Interviewer: The target is a type II toxin-antitoxin system RelE/ParE family toxin: MTYQVRYEREAQKALKKMDKFQAKVILNWIEKKLVGTDDPRRYGKGLTANKSGYWRYRVGAYRIIADISEQEVTILILSIGHRSEVYK

The starting nanobody, numbered sequentially like the target, is: QVQLQESGGGLEQAGDSLRLSCAASGLTDIFIGDGWFRQAPGKEREFVAYITSFGGRTYYTNSVKGRFTISRDNAKNTVYLQMNSLKPEDTAVYYCARAFFVNNRDSPEEYDYWGQGTQVTVSS

This is the structural model for those sequences.
Amino acid sequence: MTYQVRYEREAQKALKKMDKFQAKVILNWIEKKLVGTDDPRRYGKGLTANKSGYWRYRVGAYRIIADISEQEVTILILSIGHRSEVYK
Amino acid sequence: QVQLQESGGGLEQAGDSLRLSCAASGLTDIFIGDGWFRQAPGKEREFVAYITSFGGRTYYTNSVKGRFTISRDNAKNTVYLQMNSLKPEDTAVYYCARAFFVNNRDSPEEYDYWGQGTQVTVSS
């Protein structure tokens, strides 16, 4: 079972606004670590104690928020933000 | 600001091979992937092949799988479509396209930049 990656519009906007080099680093990481993975939770950690919520990955100074669906075999990238932005 | 230019089209006989090139120029932005589409007279533009910018994953429509190969040369900023075992049904104008993001690679609407097309004609 291999996961595909999709990008929600808010994540697309964030990547378009950020520095091109940073966007390339993040996109390359997603392609190498997430696209086609059989274990989408190998990296990162859950935003709740029990993994029932959204999933968070870290790439350099950025955090990636994702919704992992086993039913659709899809990692949906919801948002990407600089770690200086508090979302808890 | 990106310009795409296809080349390599021509007249071939069934069973022959042909290689298309898509050279990208202009100020480069981030992009997720490149695709080839084709359009036969009186038909809608249809997906042929797609290659990701990162990781080099490839995808093909069923009718060309095993016969066509998409590839990229990053040093030349060029995408190729190697077409083997050509059939008369492959006759079309071939377009290359580039997308900043694409969630559905089969949908022409998701591509941001297009070439002007190159004619491929395959006679029986």

Designer: All structures and binding effects here are computed predictions, not laboratory measurements.

Interviewer: If the binder carries p.Ile30Gln, does its binding get stronger?

Designer: No, it is predicted to weaken. In CDR1, Ile30 rests against the target's helical residues Ala23, Lys24 and Leu27. Polar glutamine probably suits that greasy patch poorly, though the variant cannot be placed reliably.

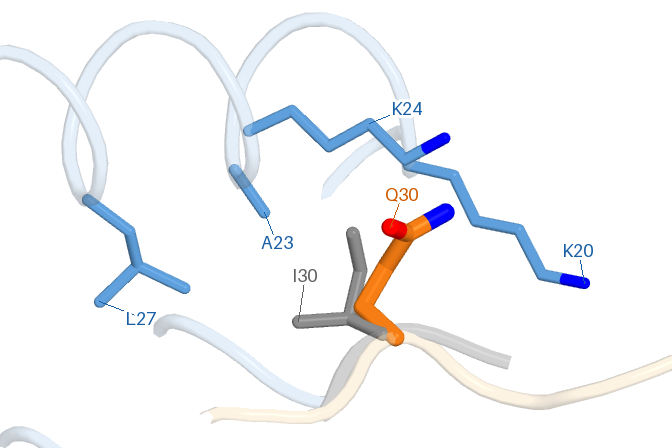
The p.Ile30Gln variant laid onto the earlier pose, with the old side chain gray, the new orange, and target Lys20, Ala23, Lys24 and Leu27 blue. In every panel, a dashed line is a polar contact in that particular model; a bond that most other predictions lack is treated as absent in the text.

Interviewer: Does p.Phe100Glu tend to improve or spoil binding?

Designer: It improves predicted binding and is carried forward. In CDR3, phenylalanine lies against the target's Lys16. Glutamate keeps that contact and adds a salt bridge, so pairing with the lysine's positive charge likely explains the gain.

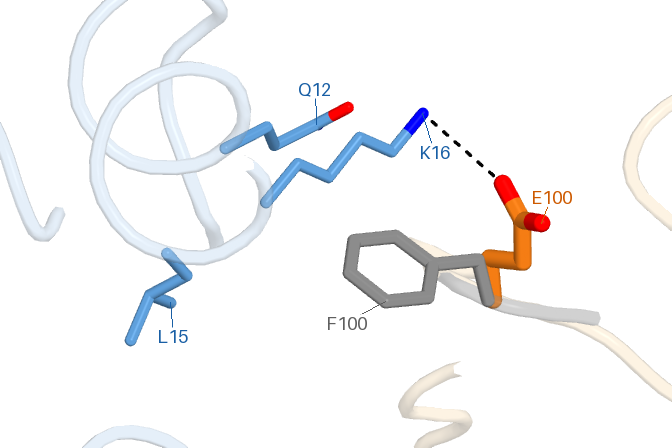
The p.Phe100Glu substitution with target Gln12, Leu15 and Lys16.

Interviewer: Is binding better after p.Ile32Leu, or not?

Designer: Not better; the prediction is about unchanged, so isoleucine stays. Both side chains at this CDR1 position meet the target's Leu27. Leucine also reaches target Tyr7, without evident benefit.

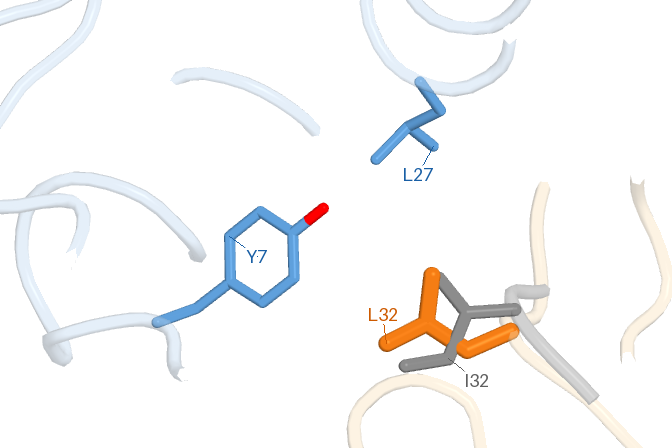
The p.Ile32Leu substitution with target Tyr7 and Leu27.

Interviewer: Does p.Asp29Asn enhance affinity over the best design so far?

Designer: No, predicted affinity is comparable, and aspartate stays. Either residue in this CDR1 position only grazes the target's Lys20, so the negative charge seems to contribute little.

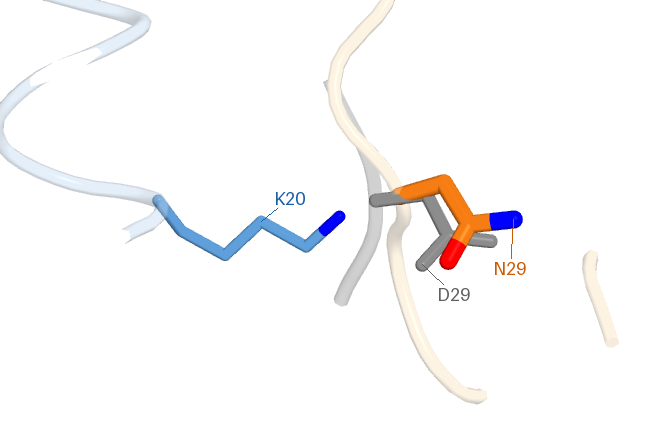
The p.Asp29Asn substitution with target Lys20.

Interviewer: Would the p.Asp106Pro variant bind better or worse?

Designer: Neither; it is modelled as about the same and is not kept. Neither CDR3 residue holds a lasting target contact. Elsewhere, binder Phe31 gains contacts with target Leu15, Lys16 and Ala23. However, binder Thr52 and Phe54 lose their packing against target Glu31, and binder Arg57 loses its hydrogen bond to target Val35. These shifts may cancel.

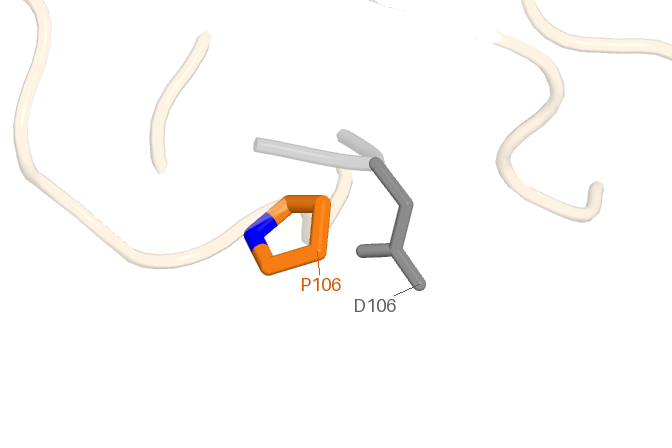
The p.Asp106Pro substitution, with no target residue close enough to draw.

Interviewer: If the binder carries p.Gly55Asn, does binding strengthen?

Designer: No, it is expected to weaken. Gly55 in CDR2 brushes the target's Asn28, Glu31 and Lys32. The variant's placement is uncertain, so contacts cannot explain the loss.

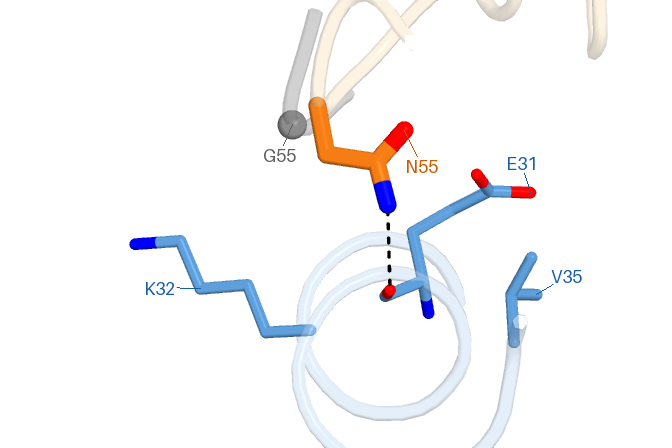
The p.Gly55Asn substitution with target Glu31, Lys32 and Val35.

Interviewer: Does p.Ile32Val tend to help or spoil binding?

Designer: It tends to spoil it, by prediction. Valine still meets the target's Leu27, as isoleucine does. Since leucine is tolerated here, the smaller valine may simply fill the space less well.

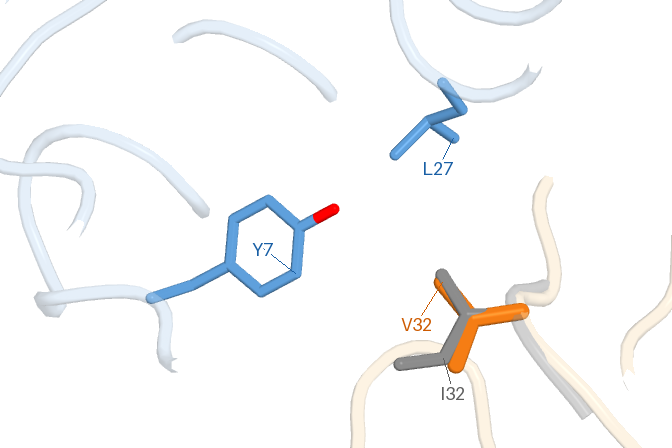
The p.Ile32Val substitution with target Tyr7 and Leu27.

Interviewer: Is binding better after p.Arg57Ile?

Designer: Better, yes, as modelled, and it joins p.Phe100Glu. Arg57 in CDR2 forms a salt bridge with target Glu31, touches the target's loop residue Val35 and hydrogen-bonds to its backbone. Isoleucine keeps only the nonpolar contact with Val35, but the backbones of binder Phe54 and Gly55 now hydrogen-bond to Glu31. Binder Ile30 also gains packing against target Lys16, while binder Glu100 loses it. A better seated CDR2 may outweigh the lost salt bridge.

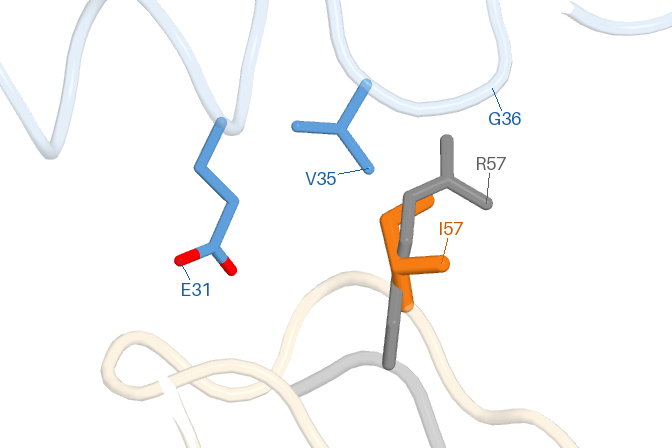
The p.Arg57Ile substitution with target Glu31, Val35 and Gly36.

Interviewer: Does the p.Ser53Tyr variant show enhanced affinity?

Designer: No, computed affinity is diminished. Serine in CDR2 skims the target's Glu31, and tyrosine only skims that residue and Lys24. Meanwhile, binder Ile30 loses contact with target Leu15, Lys16 and Leu27, suggesting that the bulky ring shifts the binder.

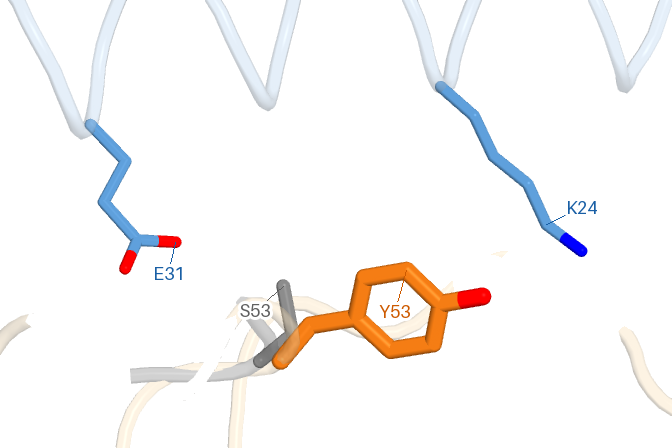
The p.Ser53Tyr substitution with target Lys24 and Glu31.

Interviewer: Would p.Gly55Val bind better or worse than the best design so far?

Designer: Far better, in the prediction, and it is carried forward. Valine keeps glycine's backbone hydrogen bond to target Glu31 and adds packing against Glu31 and Lys32. Charged residues have hydrocarbon stems, which may suit a compact nonpolar neighbor better than the polar asparagine of the earlier variant.

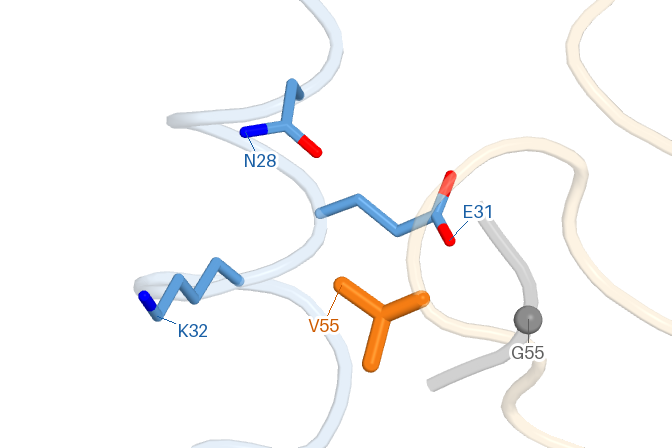
The p.Gly55Val substitution with target Asn28, Glu31 and Lys32.

Interviewer: With p.Val102Gly, does binding get stronger?

Designer: No, predicted binding weakens instead. Neither residue at this CDR3 position consistently touches the target, but binder Ile32 loses contact with target Leu27. Glycine's flexibility may loosen the loop and disturb its neighbors.

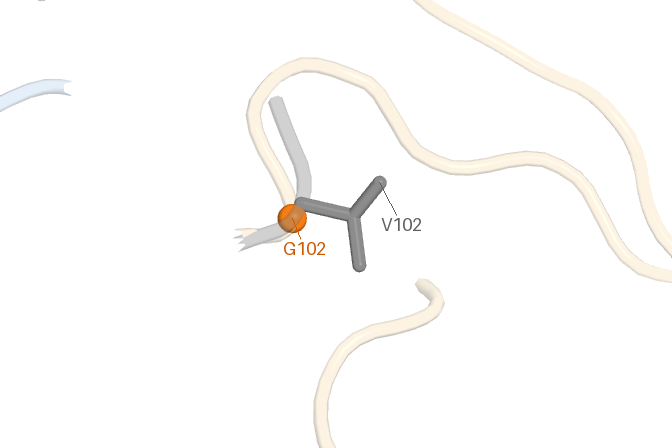
The p.Val102Gly substitution, with no target residue near enough to show.

Interviewer: Does p.Asn104Phe improve or spoil binding?

Designer: It seems to do neither in the prediction, so asparagine stays. The ring turns a glancing CDR3 contact with the target's strand residue Arg6 into fuller packing, but extra contact need not bring a gain.

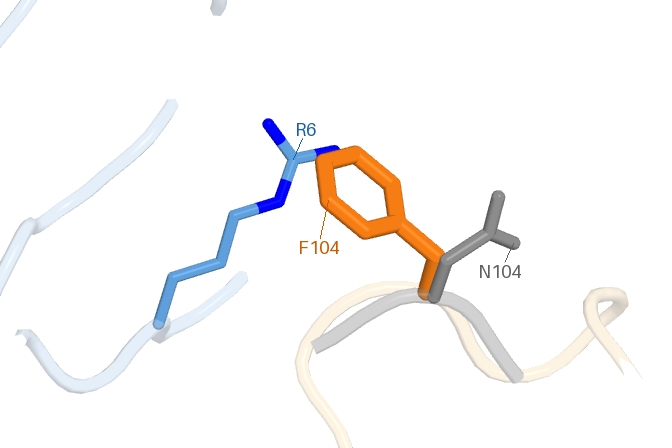
The p.Asn104Phe substitution with target Arg6.

Interviewer: Is binding better after p.Phe101Leu, or not?

Designer: It is predicted to be far worse. Phe101 in CDR3 nestles among the target's Tyr7, Gln12, Leu15 and Lys16. Leucine keeps the helix contacts but misses Tyr7 on the strand, and binder Ile32 loses Tyr7 too. The aromatic ring apparently spans a gap that leucine cannot.

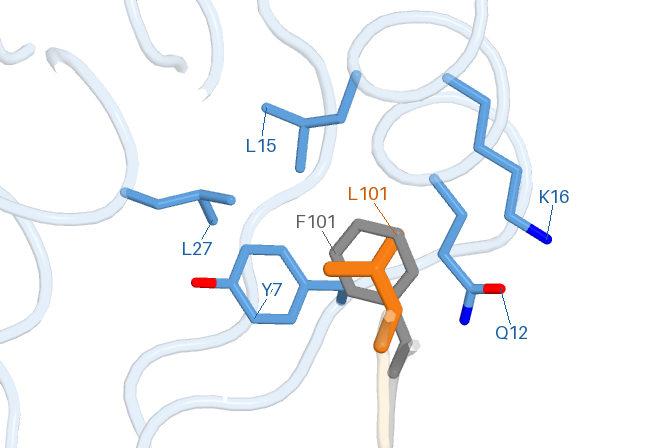
The p.Phe101Leu substitution with target Tyr7, Gln12, Leu15, Lys16 and Leu27.

Interviewer: Does p.Phe54Asn enhance affinity over the best design so far?

Designer: No, modelled affinity is greatly diminished. Phe54 in CDR2 lies along the target helix over Lys24, Leu27, Asn28 and Glu31. Asparagine keeps the backbone hydrogen bond to Glu31 and adds another through its side chain, but loses Lys24 and Leu27. The new bond probably cannot replace that broad nonpolar coverage.

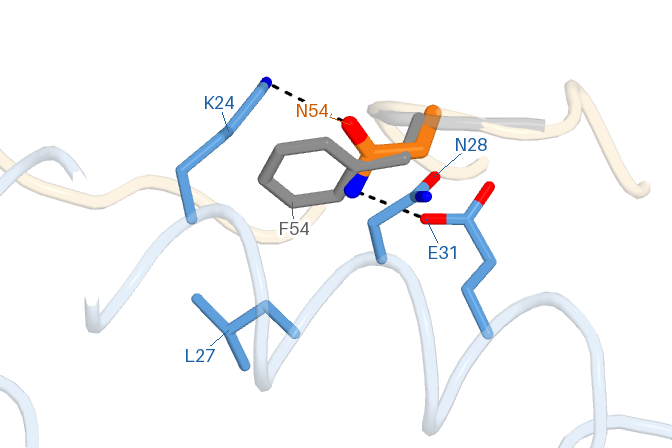
The p.Phe54Asn substitution with target Lys24, Leu27, Asn28 and Glu31.

Interviewer: Would the p.Glu100Trp variant bind better or worse?

Designer: Worse, by prediction. Tryptophan trades the salt bridge with target Lys16 for packing against it, and binder Ile32 loses target Tyr7. As with the original phenylalanine, a ring seems less useful here than a negative charge.

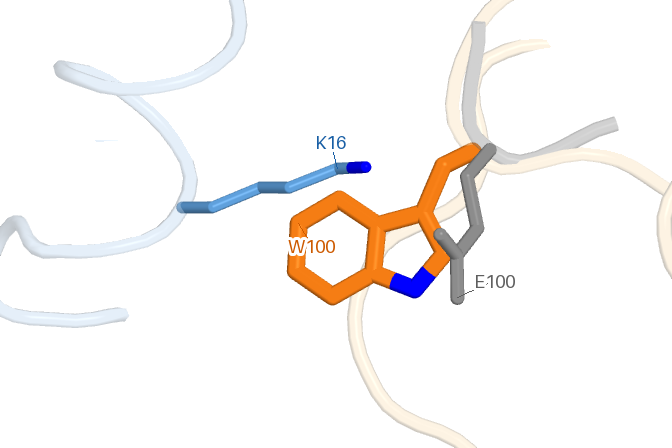
The p.Glu100Trp substitution with target Lys16.

Interviewer: If the binder carries p.Asn103Gln, does binding strengthen?

Designer: No, it is expected to weaken. Both CDR3 residues lie against target Arg6 and hydrogen-bond to the backbone of target Tyr7. Glutamine adds a bond from its own backbone to Arg6, yet binder Ile32 loses target Leu27. The longer side chain may nudge the binder out of position.

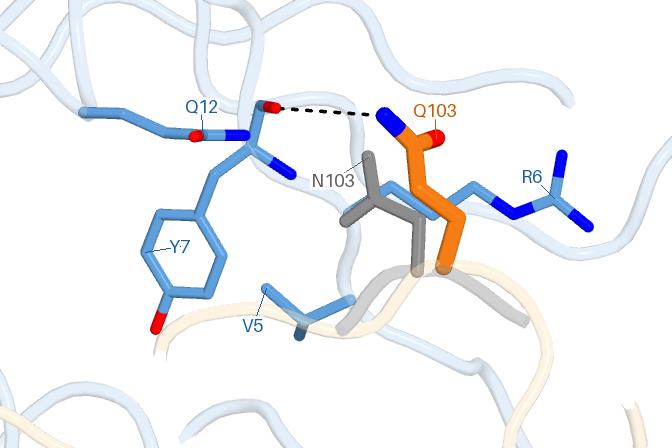
The p.Asn103Gln substitution with target Val5, Arg6, Tyr7 and Gln12.

Interviewer: Does p.Phe54Ile tend to improve or spoil binding?

Designer: It spoils predicted binding severely. Isoleucine retains contact with target Leu27, Asn28 and Glu31, including the backbone hydrogen bond, but misses Lys24. Being nonpolar seems insufficient without the ring's reach and flat face.

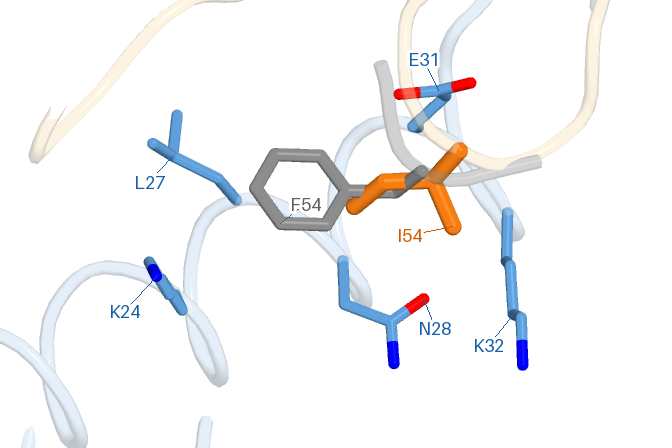
The p.Phe54Ile substitution with target Lys24, Leu27, Asn28, Glu31 and Lys32.

Interviewer: Is binding better after p.Phe54Tyr?

Designer: Not better; it is computed to be about the same, so phenylalanine stays. Tyrosine preserves the contacts with target Lys24, Leu27, Asn28 and Glu31 and the backbone hydrogen bond, supporting the idea that the ring is what matters.

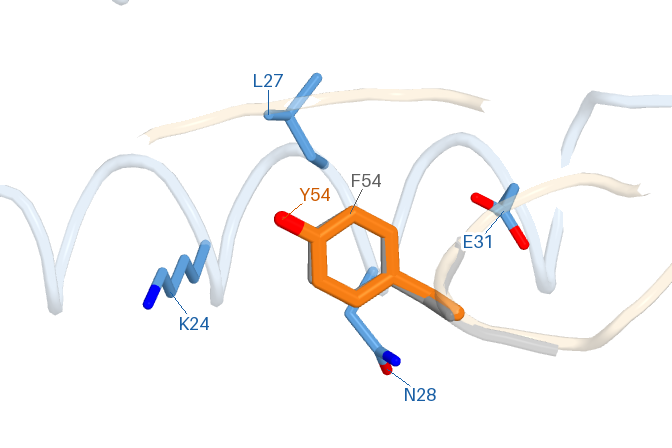
The p.Phe54Tyr substitution with target Lys24, Leu27, Asn28 and Glu31.

Interviewer: Which design is best overall?

Designer: The one carrying p.Gly55Val/p.Arg57Ile/p.Phe100Glu. It is predicted to bind far better than the starting design, and its interface is modelled with confidence. Its sequence is: QVQLQESGGGLEQAGDSLRLSCAASGLTDIFIGDGWFRQAPGKEREFVAYITSFVGITYYTNSVKGRFTISRDNAKNTVYLQMNSLKPEDTAVYYCARAEFVNNRDSPEEYDYWGQGTQVTVSS

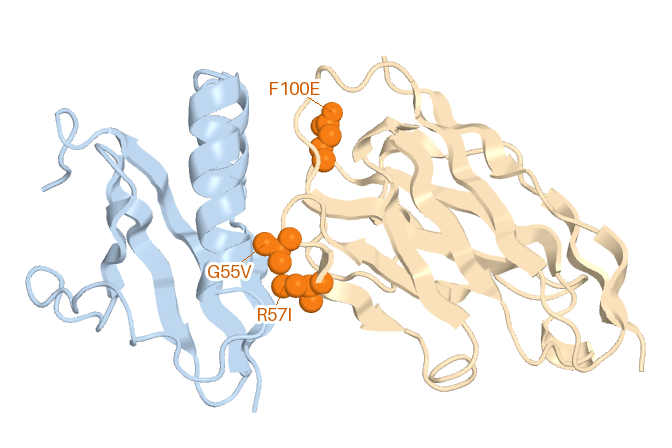
The whole final complex, with the target pale blue, the binder pale orange and the side chains from p.Gly55Val/p.Arg57Ile/p.Phe100Glu as orange spheres.

Interviewer: What does this target want from a binder?

Designer: The predictions favor two aromatic anchors on the binder: phenylalanine at 101, between target Tyr7 and the helix bearing Leu15, and phenylalanine or tyrosine at 54, along the target helix from Lys24 to Glu31. Around them, they favor aliphatic side chains: isoleucine at 30, isoleucine or leucine at 32 by target Leu27, valine at 55 against target Glu31 and Lys32, and isoleucine at 57 against target Val35.

The favored polar contacts are specific. Binder Glu100 pairs with target Lys16, binder Asn103 bonds to the backbone of target Tyr7, and the CDR2 backbone bonds to target Glu31.

The predictions argue against removing either anchor's ring, putting glutamine at binder position 30 or asparagine at 55, shortening 32, lengthening 103, placing bulky rings at 53 or 100, and introducing glycine at 102.